# Reviewing a nanobody against a blue copper protein-like target

The nanobody covers a surface made largely of loops on a blue copper protein-like target from Caryophyllales. An exposed leucine and phenylalanine lie beside a polar stretch rich in serine and threonine, with acidic residues and helical lysines nearby.

Target sequence: MNKKLSTIAISYITILIYLGYAQVISSKVYTVGDNHGWGPGNDYSKWAKGKTFYKGDILVFHYAEGYSVDEVDAKRFKKCDSTYSLYSATDGNSSITLKKSGVHYFIGGLFNECSQGMNLTLTVN

Starting nanobody: EVQLVESGGGLVQAGGSLRLSCVASGITIISSVLAWYRQPPGNERDWVATIRGSRTAYADSVKGRFTVSRDNAKNTLYLQMNSLEPEDTATYYCWDFRRRIWGQGTLVTVSS

Structure prediction before any mutation:
């Protein structure tokens, strides 16, 4: 009687431990630029330094009216070109889930802000 | 239906001038961020100039030669192109950043 209850309780504890480990590997949320937010005149390579990004992680962009966040490919990043974007938003509070491994590119794409430092490159594992 | 229609392209000799127009319908351009792009033959579209409110920005290759402007009463975006060079030969497109729409383009050919 007590042995069977102990075995059932250990099994439930083991299942709960595995469920807890699954929850620990859940996505992280990053606020791009921290308190500085997303805008021209900031160094986002410095912000990204020391961070490790995985699929399912979420980037949050906070920015003023008149700016955008655009996810673009490498070619368009080099040209600061937002006219073909994988993602584009102008709502001032944008959340982007990192769905693919590899290098991801983000720009401020409404005006000349990308060439003024409103750009970000990061690698997703 | 929202449309952008470019016009004013044509054949011009190097050193000449052209004025392109982009007439918008279904939107009011005063609240828009508008740009000119160009696609040289066999190449991708390149940014030329952008206007937002009273602010303008230009690609280095056209700075000082091209002027972007708009007439809100006519709902029209303009590109004044002066001192044209053969390298300016392209199809010119207007673009609305917020609505993410292109016009159909107008061809500019600059002969030497």
């Amino acid at each position: 009687m007590n042995k069977k209850l102990s075995t059932i309780a250990i099994s439930y504890i083991t299942i709960l431990i595995y469920l807890g480990y699954a929850q620990v590997i859940s996505s992280k949320v990053y606020t791009v630029g921290d308190n500085h937010g997303w805008g021209p005149g900031n160094d986002y390579s410095k912000w990204a330094k020391g961070k490790t990004f995985y699929k399912g992680d979420i980037l949050v962009f906070h920015y003023a009216e008149g700016y955008s966040v655009d996810e673009v490919d490498a070619k368009r990043f080099k040209k600061c070109d937002s006219t073909y974007s994988l993602y584009s938003a102008t709502d001032g509070n944008s959340s982007i889930t990192l769905k693919k491994s590899g290098v991801h590119y983000f720009i401020g794409g409404l005006f000349n802000e990308c060439s003024q430092g409103m750009n970000l490159t990061l690698t997703v594992n | 239906e929202v449309q952008l229609v470019e016009s004013g392209g044509g054949l011009v000799q190097a050193g000449g001038s052209l004025r392109l127009s982009c007439v918008a319908s279904g939107i009011t351009i005063i609240s828009s961020v508008l740009a000119w792009y160009r696609q040289p033959p066999g190449n991708e579209r390149d940014w030329v100039a952008t206007i937002r409110g009273s602010r303008t920005a230009y690609a280095d290759s056209v700075k000082g030669r091209f002027t972007v402007s708009r007439d809100n009463a006519k709902n029209t975006l303009y590109l004044q192109m002066n001192s044209l060079e053969p390298e300016d030969t392209a199809t010119y497109y207007c673009w609305d950043f917020r609505r993410r729409i292109w016009g159909q383009g107008t061809l500019v050919t600059v002969s030497s």

Structures and binding outcomes alike come from computational prediction, and none is measured. Residues are numbered sequentially along each chain, without an antibody numbering scheme. Each round modifies the working design, the best so far, and is compared with it.

## Round 1: V33->I

In the binder's CDR1, V33 rests against target L110. With isoleucine, predicted affinity is higher, and I33 enters the working design. It keeps the L110 contact, while binder W47 gains target F111 and binder T50 meets L110 and hydrogen-bonds to its backbone. Binder R100 loses contact with target D70 and S88. The extra methyl group may change how the nanobody sits on the hydrophobic loop.

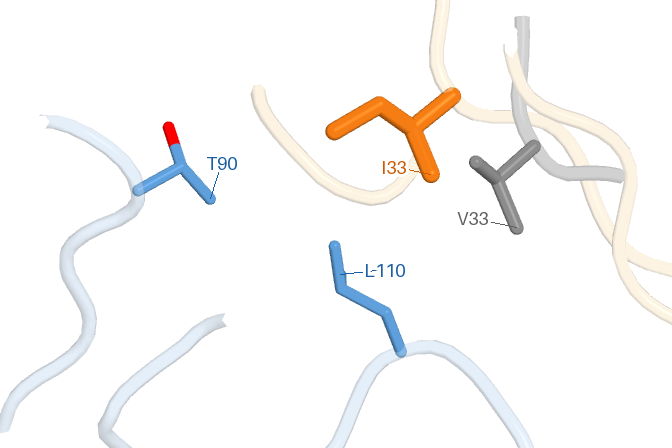
V33->I near target T90 and L110, with the old side chain gray, the new one orange and target residues blue. The close-ups each come from a single predicted structure, whose polar contacts are dashed; the discussion ignores those that don't recur across predictions.

## Round 2: R55->L and R100->K

R55 in CDR2 now touches target F111, hydrogen-bonds to the G66 backbone and forms a salt bridge with E113. R100 in CDR3 hydrogen-bonds to target S85 and the backbone of S82 and T83. The pair ranks worse and is dropped. L55 retains only F111, while K100 turns to target D70 and S88. Binder R52 takes over G66 and E113, but the recent gains at W47 and T50 disappear. Either substitution could be responsible.

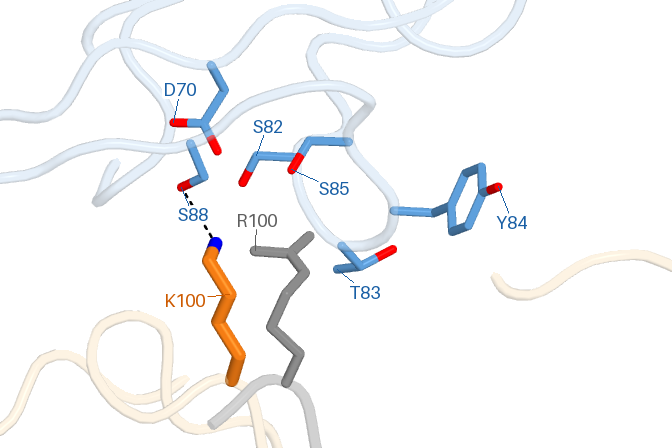
R100->K beside target D70, S82, T83, S85 and S88.

## Round 3: T50->V

T50 in CDR2 lies against target L110 and F111 and hydrogen-bonds to the L110 backbone. Valine is strongly disfavored by the calculation, so threonine stays. No reliable binding arrangement emerges. Because valine has nearly the same shape but lacks the hydroxyl, losing that hydrogen bond is a plausible cause.

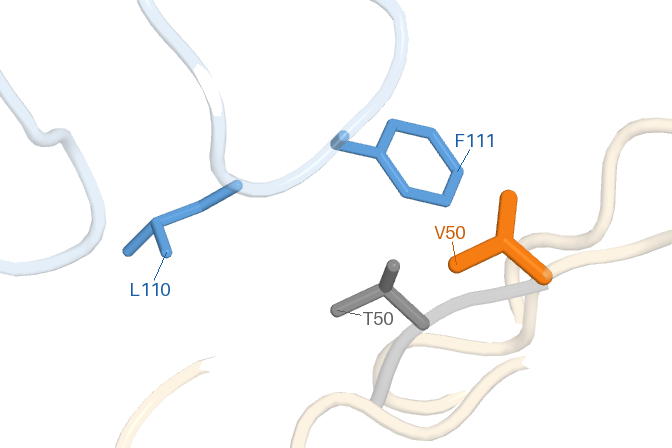
T50->V next to target L110 and F111.

## Round 4: R55->A and W95->L

Binder R55 reaches target G66, F111 and E113, and W95 in CDR3 leans on target T83. This variant comes out far behind in the prediction and is discarded. Its placement on the target is uncertain. Both substitutions shrink contacting side chains, which may leave gaps, but their effects cannot be separated.

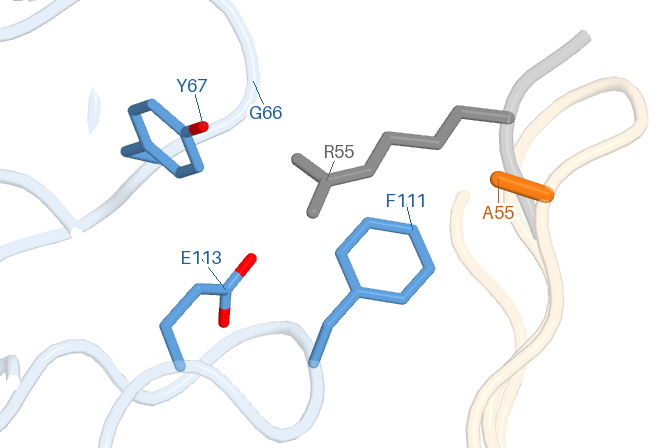
R55->A with target G66, Y67, F111 and E113.

## Round 5: I51->V and R100->S

I51 in CDR2 only grazes target F111, whereas binder R100 bonds to the target's S82–S85 loop. Predicted affinity is lower, and neither substitution is kept. S100 makes no lasting contact and binder T50 loses its packing against L110, although binder W102 picks up target Y84. Serine is probably too short to reach the loop.

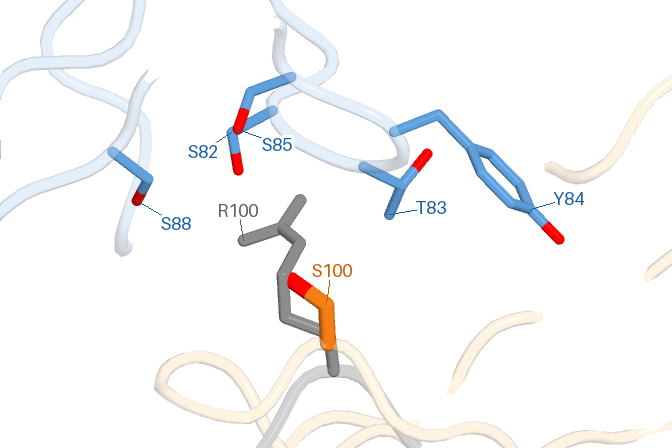
R100->S facing target S82, T83, Y84 and S85.

## Round 6: R52->K and R100->K

R52 in CDR2 contacts target F111, and binder R100 holds target S82, T83 and S85. The lysine version ranks worse, so both arginines remain. K52 touches target G66 instead of F111, and K100 keeps only S85. With charge conserved, the loss may reflect arginine's longer reach and broader hydrogen-bonding head.

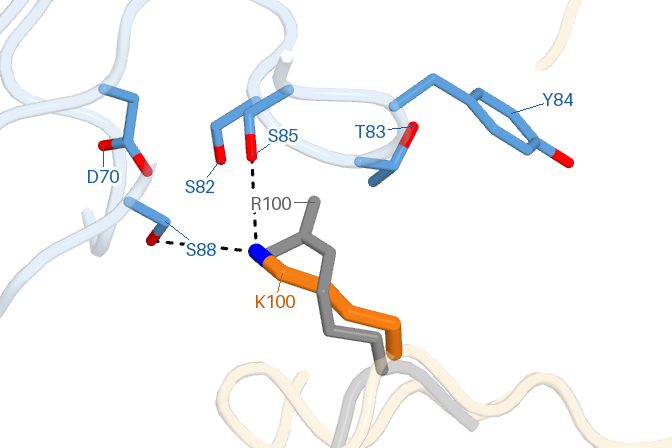
R100->K among target D70, S82, T83 and S85.

## Round 7: I51->F and R55->W

Binder I51 lies at the fringe of target F111, while R55 engages that ring along with target G66 and E113. Predicted affinity is much lower with the aromatics, and the working design stands. The complex has no well-defined geometry. Tryptophan cannot form a salt bridge, and phenylalanine might crowd the nanobody's own interior.

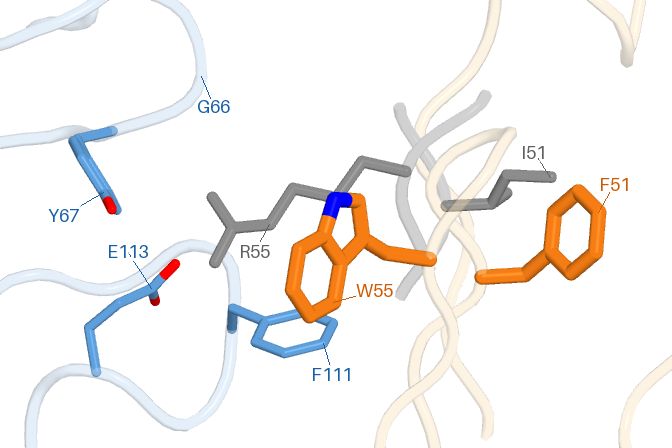
R55->W and I51->F near target G66, F111 and E113.

## Round 8: I33->L and A57->S

Binder I33 sits on target L110, and A57 in CDR2 sits on target F111. The combination ranks far worse and is set aside. The prediction cannot settle on a bound arrangement. Altered branching beside L110 or a hydroxyl beside F111 could disturb the hydrophobic fit, but this round isolates neither.

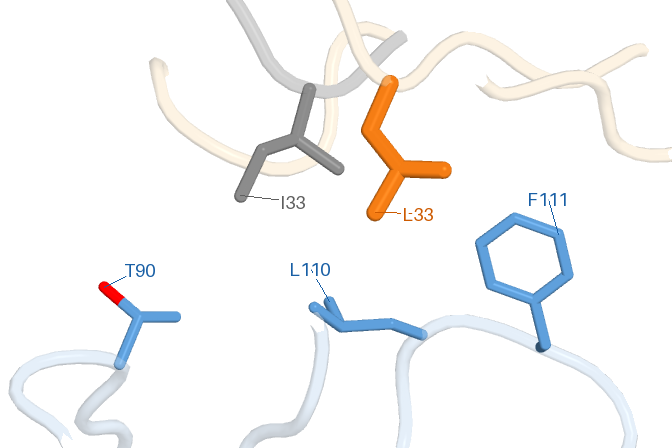
I33->L beside target T90, L110 and F111.

## Round 9: T50->Y and R100->L

Binder T50 contacts target L110 and F111, and R100 bonds to the target's S82–S85 loop. The calculation strongly disfavors the pair, which is not retained. With no dependable model of the complex, the reasons are conjecture: tyrosine may be too large for threonine's place, and leucine's side chain offers no hydrogen bonds.

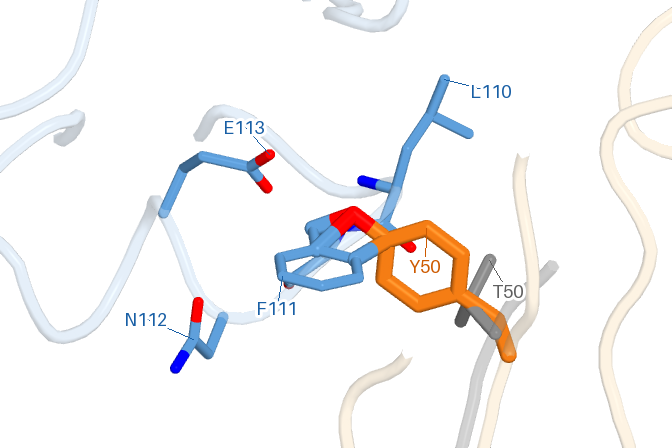
T50->Y with target L110, F111, N112 and E113.

## Round 10: I33->L and R52->K

Binder I33 and R52 touch target L110 and F111, respectively. The variant falls far behind in the prediction, leaving the working design unchanged. The nanobody finds no convincing position on the target. Both substitutions are chemically conservative, and the contacts do not explain so large a loss.

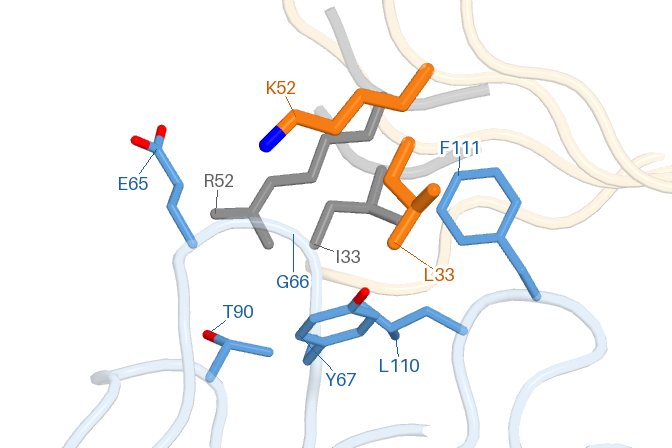
R52->K and I33->L around target G66, T90, L110 and F111.

## Round 11: T50->M and F97->E

Binder T50 bonds to the target's L110 backbone, and F97 in CDR3 lies across target S68, T90 and L110. Predicted affinity is far lower, and both substitutions are rejected. No trustworthy contacts can be assigned. Methionine removes the hydroxyl, while glutamate replaces a ring with a negative charge near target D70; either might be costly.

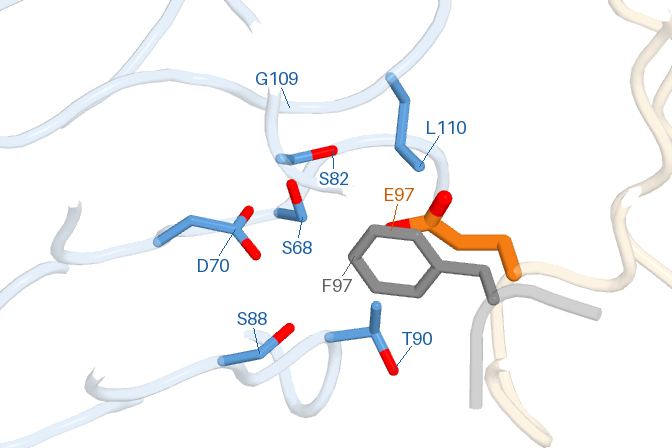
F97->E near target S68, D70, T90 and L110.

## Round 12: R100->F

Binder R100 supplies hydrogen bonds to target S85 and the S82 and T83 backbone. Phenylalanine ranks far worse, so arginine stays. The binding mode becomes uncertain. This lone substitution shows that position 100 matters in the prediction, probably because a nonpolar ring cannot satisfy the loop's oxygen atoms.

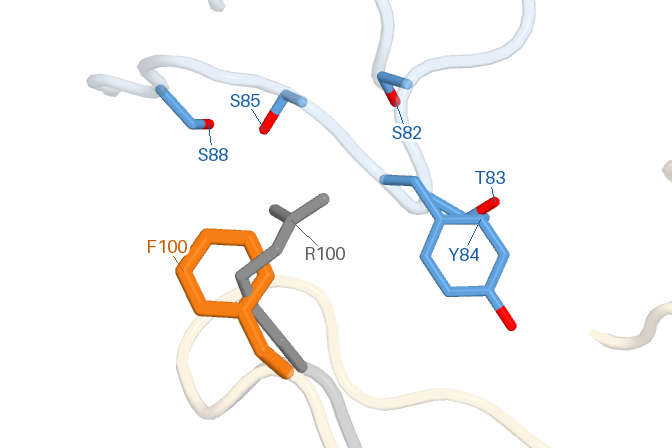
R100->F facing target S82, T83, Y84 and S85.

## Round 13: I33->L and R52->S

Binder I33 meets target L110, and R52 meets target F111. Predicted affinity is about the same, and the working design is not replaced. L33 touches target T90 and L110, and S52 still reaches F111. Binder R55 gains target Y67, while binder R98 loses its bond to T90. Leucine is thus tolerated in this pairing, and a positive charge at position 52 appears dispensable.

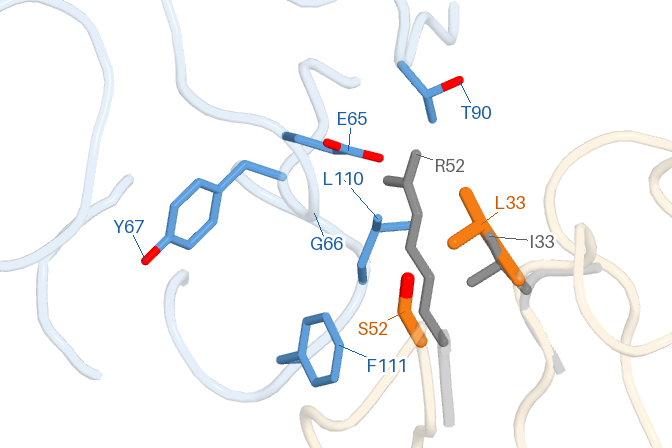
R52->S and I33->L with target Y67, T90, L110 and F111.

## Round 14: T50->L

Binder T50 combines a bond to the target's L110 backbone with packing against L110 and F111. Leucine comes out behind in the prediction and is not adopted. It preserves the packing but loses the bond, and binder R55 releases the target's G66 backbone. The hydroxyl again seems useful, though the contacts do not show why leucine costs less than valine.

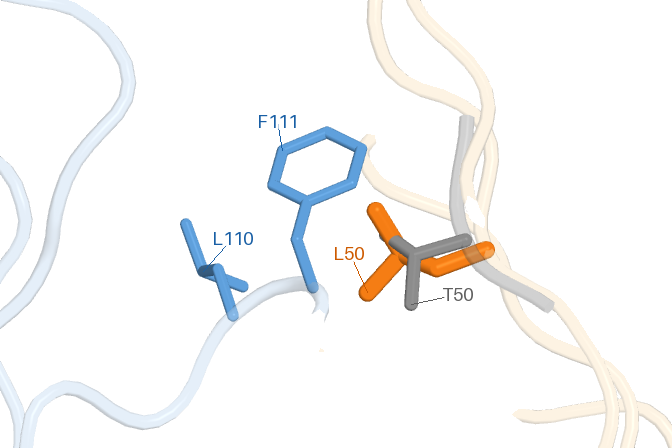
T50->L against target L110 and F111.

## Round 15: R98->Q and R100->Q

In CDR3, R98 hydrogen-bonds to target T90, and R100 to the target's S82–S85 loop. The glutamine pair is heavily disfavored by the calculation and goes no further. Its bound position is unresolved. Glutamine can donate hydrogen bonds but is shorter and neutral, so reach or charge may matter at one or both sites.

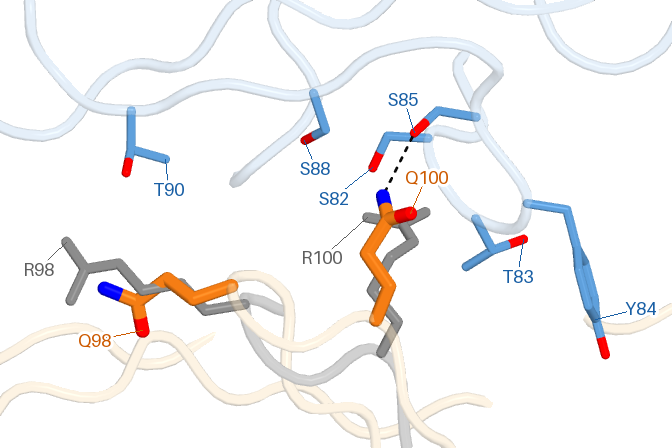
R100->Q and R98->Q beside target S82, T83, S85 and T90.

## Round 16: R55->I and R98->H

Binder R55 contacts target G66, F111 and E113, while R98 bonds to target T90. This design ranks worse, and the arginines are retained. I55 keeps only the F111 contact, and H98 has no persistent partner. As in round 2, a hydrophobic residue at position 55 preserves packing without the polar links, whose loss may contribute.

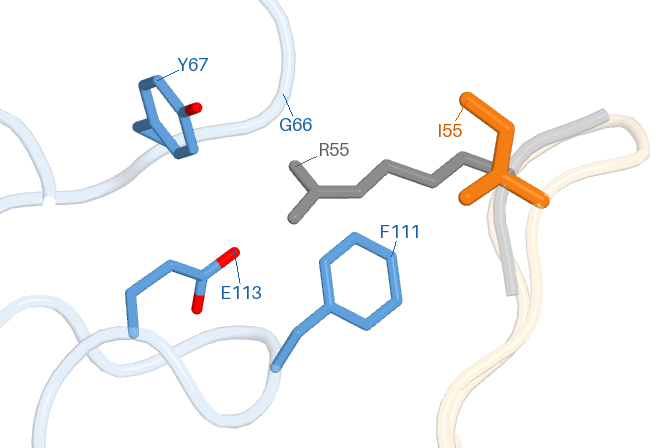
R55->I near target G66, Y67, F111 and E113.

## Round 17: R52->I and F97->Y

Binder R52 touches target F111, and F97 covers target S68, T90 and L110. Predicted affinity is much higher, and both substitutions join the working design. I52 nestles against target G66, L110 and F111. Y97 keeps T90 and L110, gives up S68, and both touches and hydrogen-bonds to target D70. Isoleucine plausibly suits the hydrophobic loop, while tyrosine adds a donor for the carboxylate without sacrificing the ring. Neither can be credited alone.

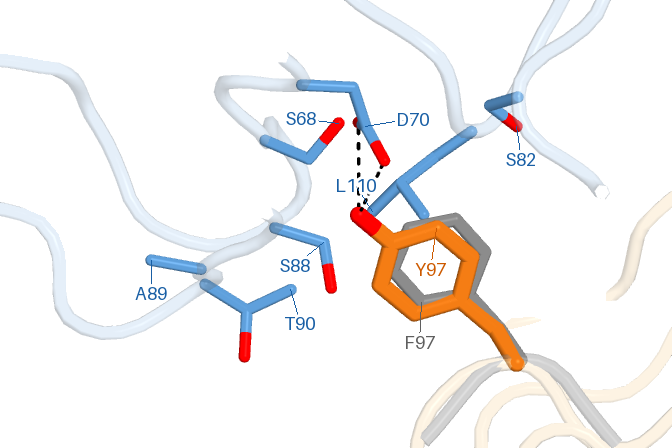
F97->Y among target S68, D70, T90 and L110.

## Round 18: I30->A and A57->G

I30 in CDR1 has no stable contact with the target, and binder A57 rests on target F111. The smaller pair comes out ahead in the prediction and is carried forward. A30 still lacks a partner, and G57 only brushes F111. The contacts do not explain the gain, although glycine might give CDR2 more room or flexibility.

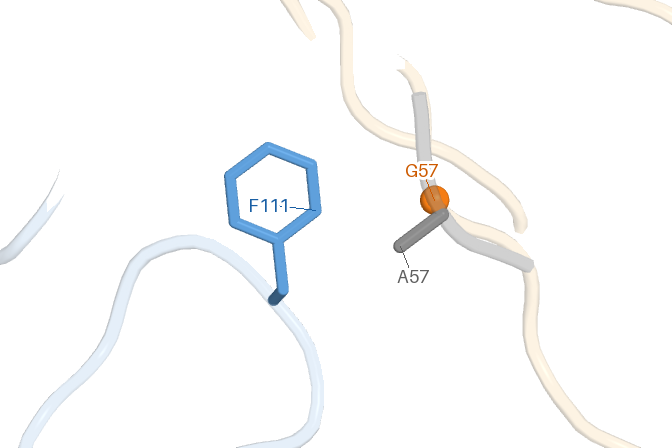
A57->G beside target F111.

## Round 19: Y97->R and R100->K

Binder Y97 bonds to target D70 and lies against D70, S88, T90 and L110; R100 bonds to target S85 and the S82 backbone. The variant ranks far worse and is dropped. R97 forms a salt bridge with D70, touches L110 and hydrogen-bonds to target S68, S82, S88 and the G109 backbone. K100 retains only S85, binder R98 loses T90, and binder W102 bonds to target Y84. The new polar contacts may not repay the cost of burying a charge, losing the ring or shortening residue 100.

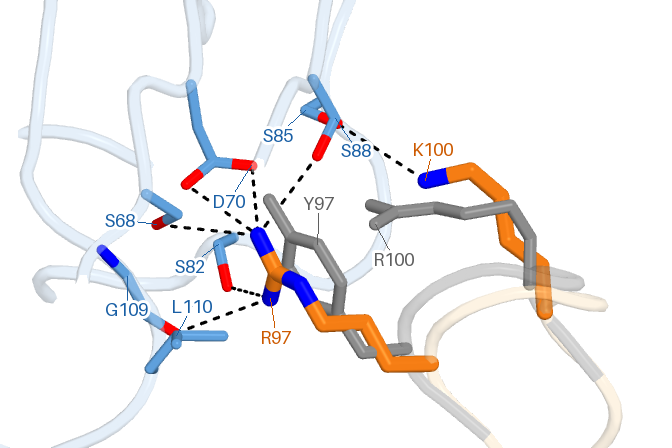
Y97->R and R100->K with target D70, S82, S85, S88 and L110.

## The resulting design

The best design is that of round 18, carrying I30->A, V33->I, R52->I, A57->G and F97->Y. It ranks far better than the starting nanobody, and its interface is predicted with confidence.

Final nanobody: EVQLVESGGGLVQAGGSLRLSCVASGITIASSILAWYRQPPGNERDWVATIIGSRTGYADSVKGRFTVSRDNAKNTLYLQMNSLEPEDTATYYCWDYRRRIWGQGTLVTVSS

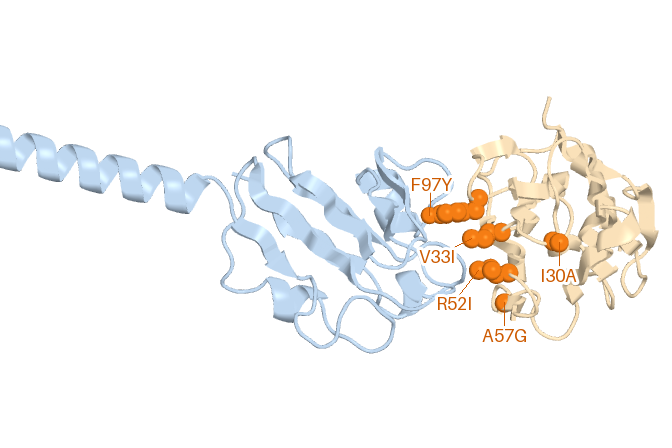
The whole final complex, with the target pale blue, the binder pale orange and side chains that differ from the start as orange spheres.

## What this target wants from a binder

Around target L110 and F111, the predictions favor hydrophobic packing from binder I33, W47 and I52, together with a small hydrogen-bonding threonine at position 50. Both valine and leucine are disfavored there. Arginine at position 55 covers F111 while reaching the G66 backbone. The support for G57 comes only in combination with A30.

On the polar side, the predictions favor an aromatic donor at binder position 97, where tyrosine reaches target D70 and still covers L110, although its gain is shared with I52. Arginines at positions 98 and 100 serve target T90 and the S82–S85 loop. Every variant lacking R55 or R100 ranks worse, though most carry a second substitution.

Binder Y37, W95 and W102 surround target T83, and acidic E44 and D46 meet the target's K75 and K79 patch. These contacts belong to the final model, but none is probed on its own.

The calculations argue against removing the hydroxyl at position 50, placing a nonpolar ring at 100, or assuming that lysine can stand in for arginine. Paired substitutions also caution against a charged residue at 97, even when it makes more polar contacts.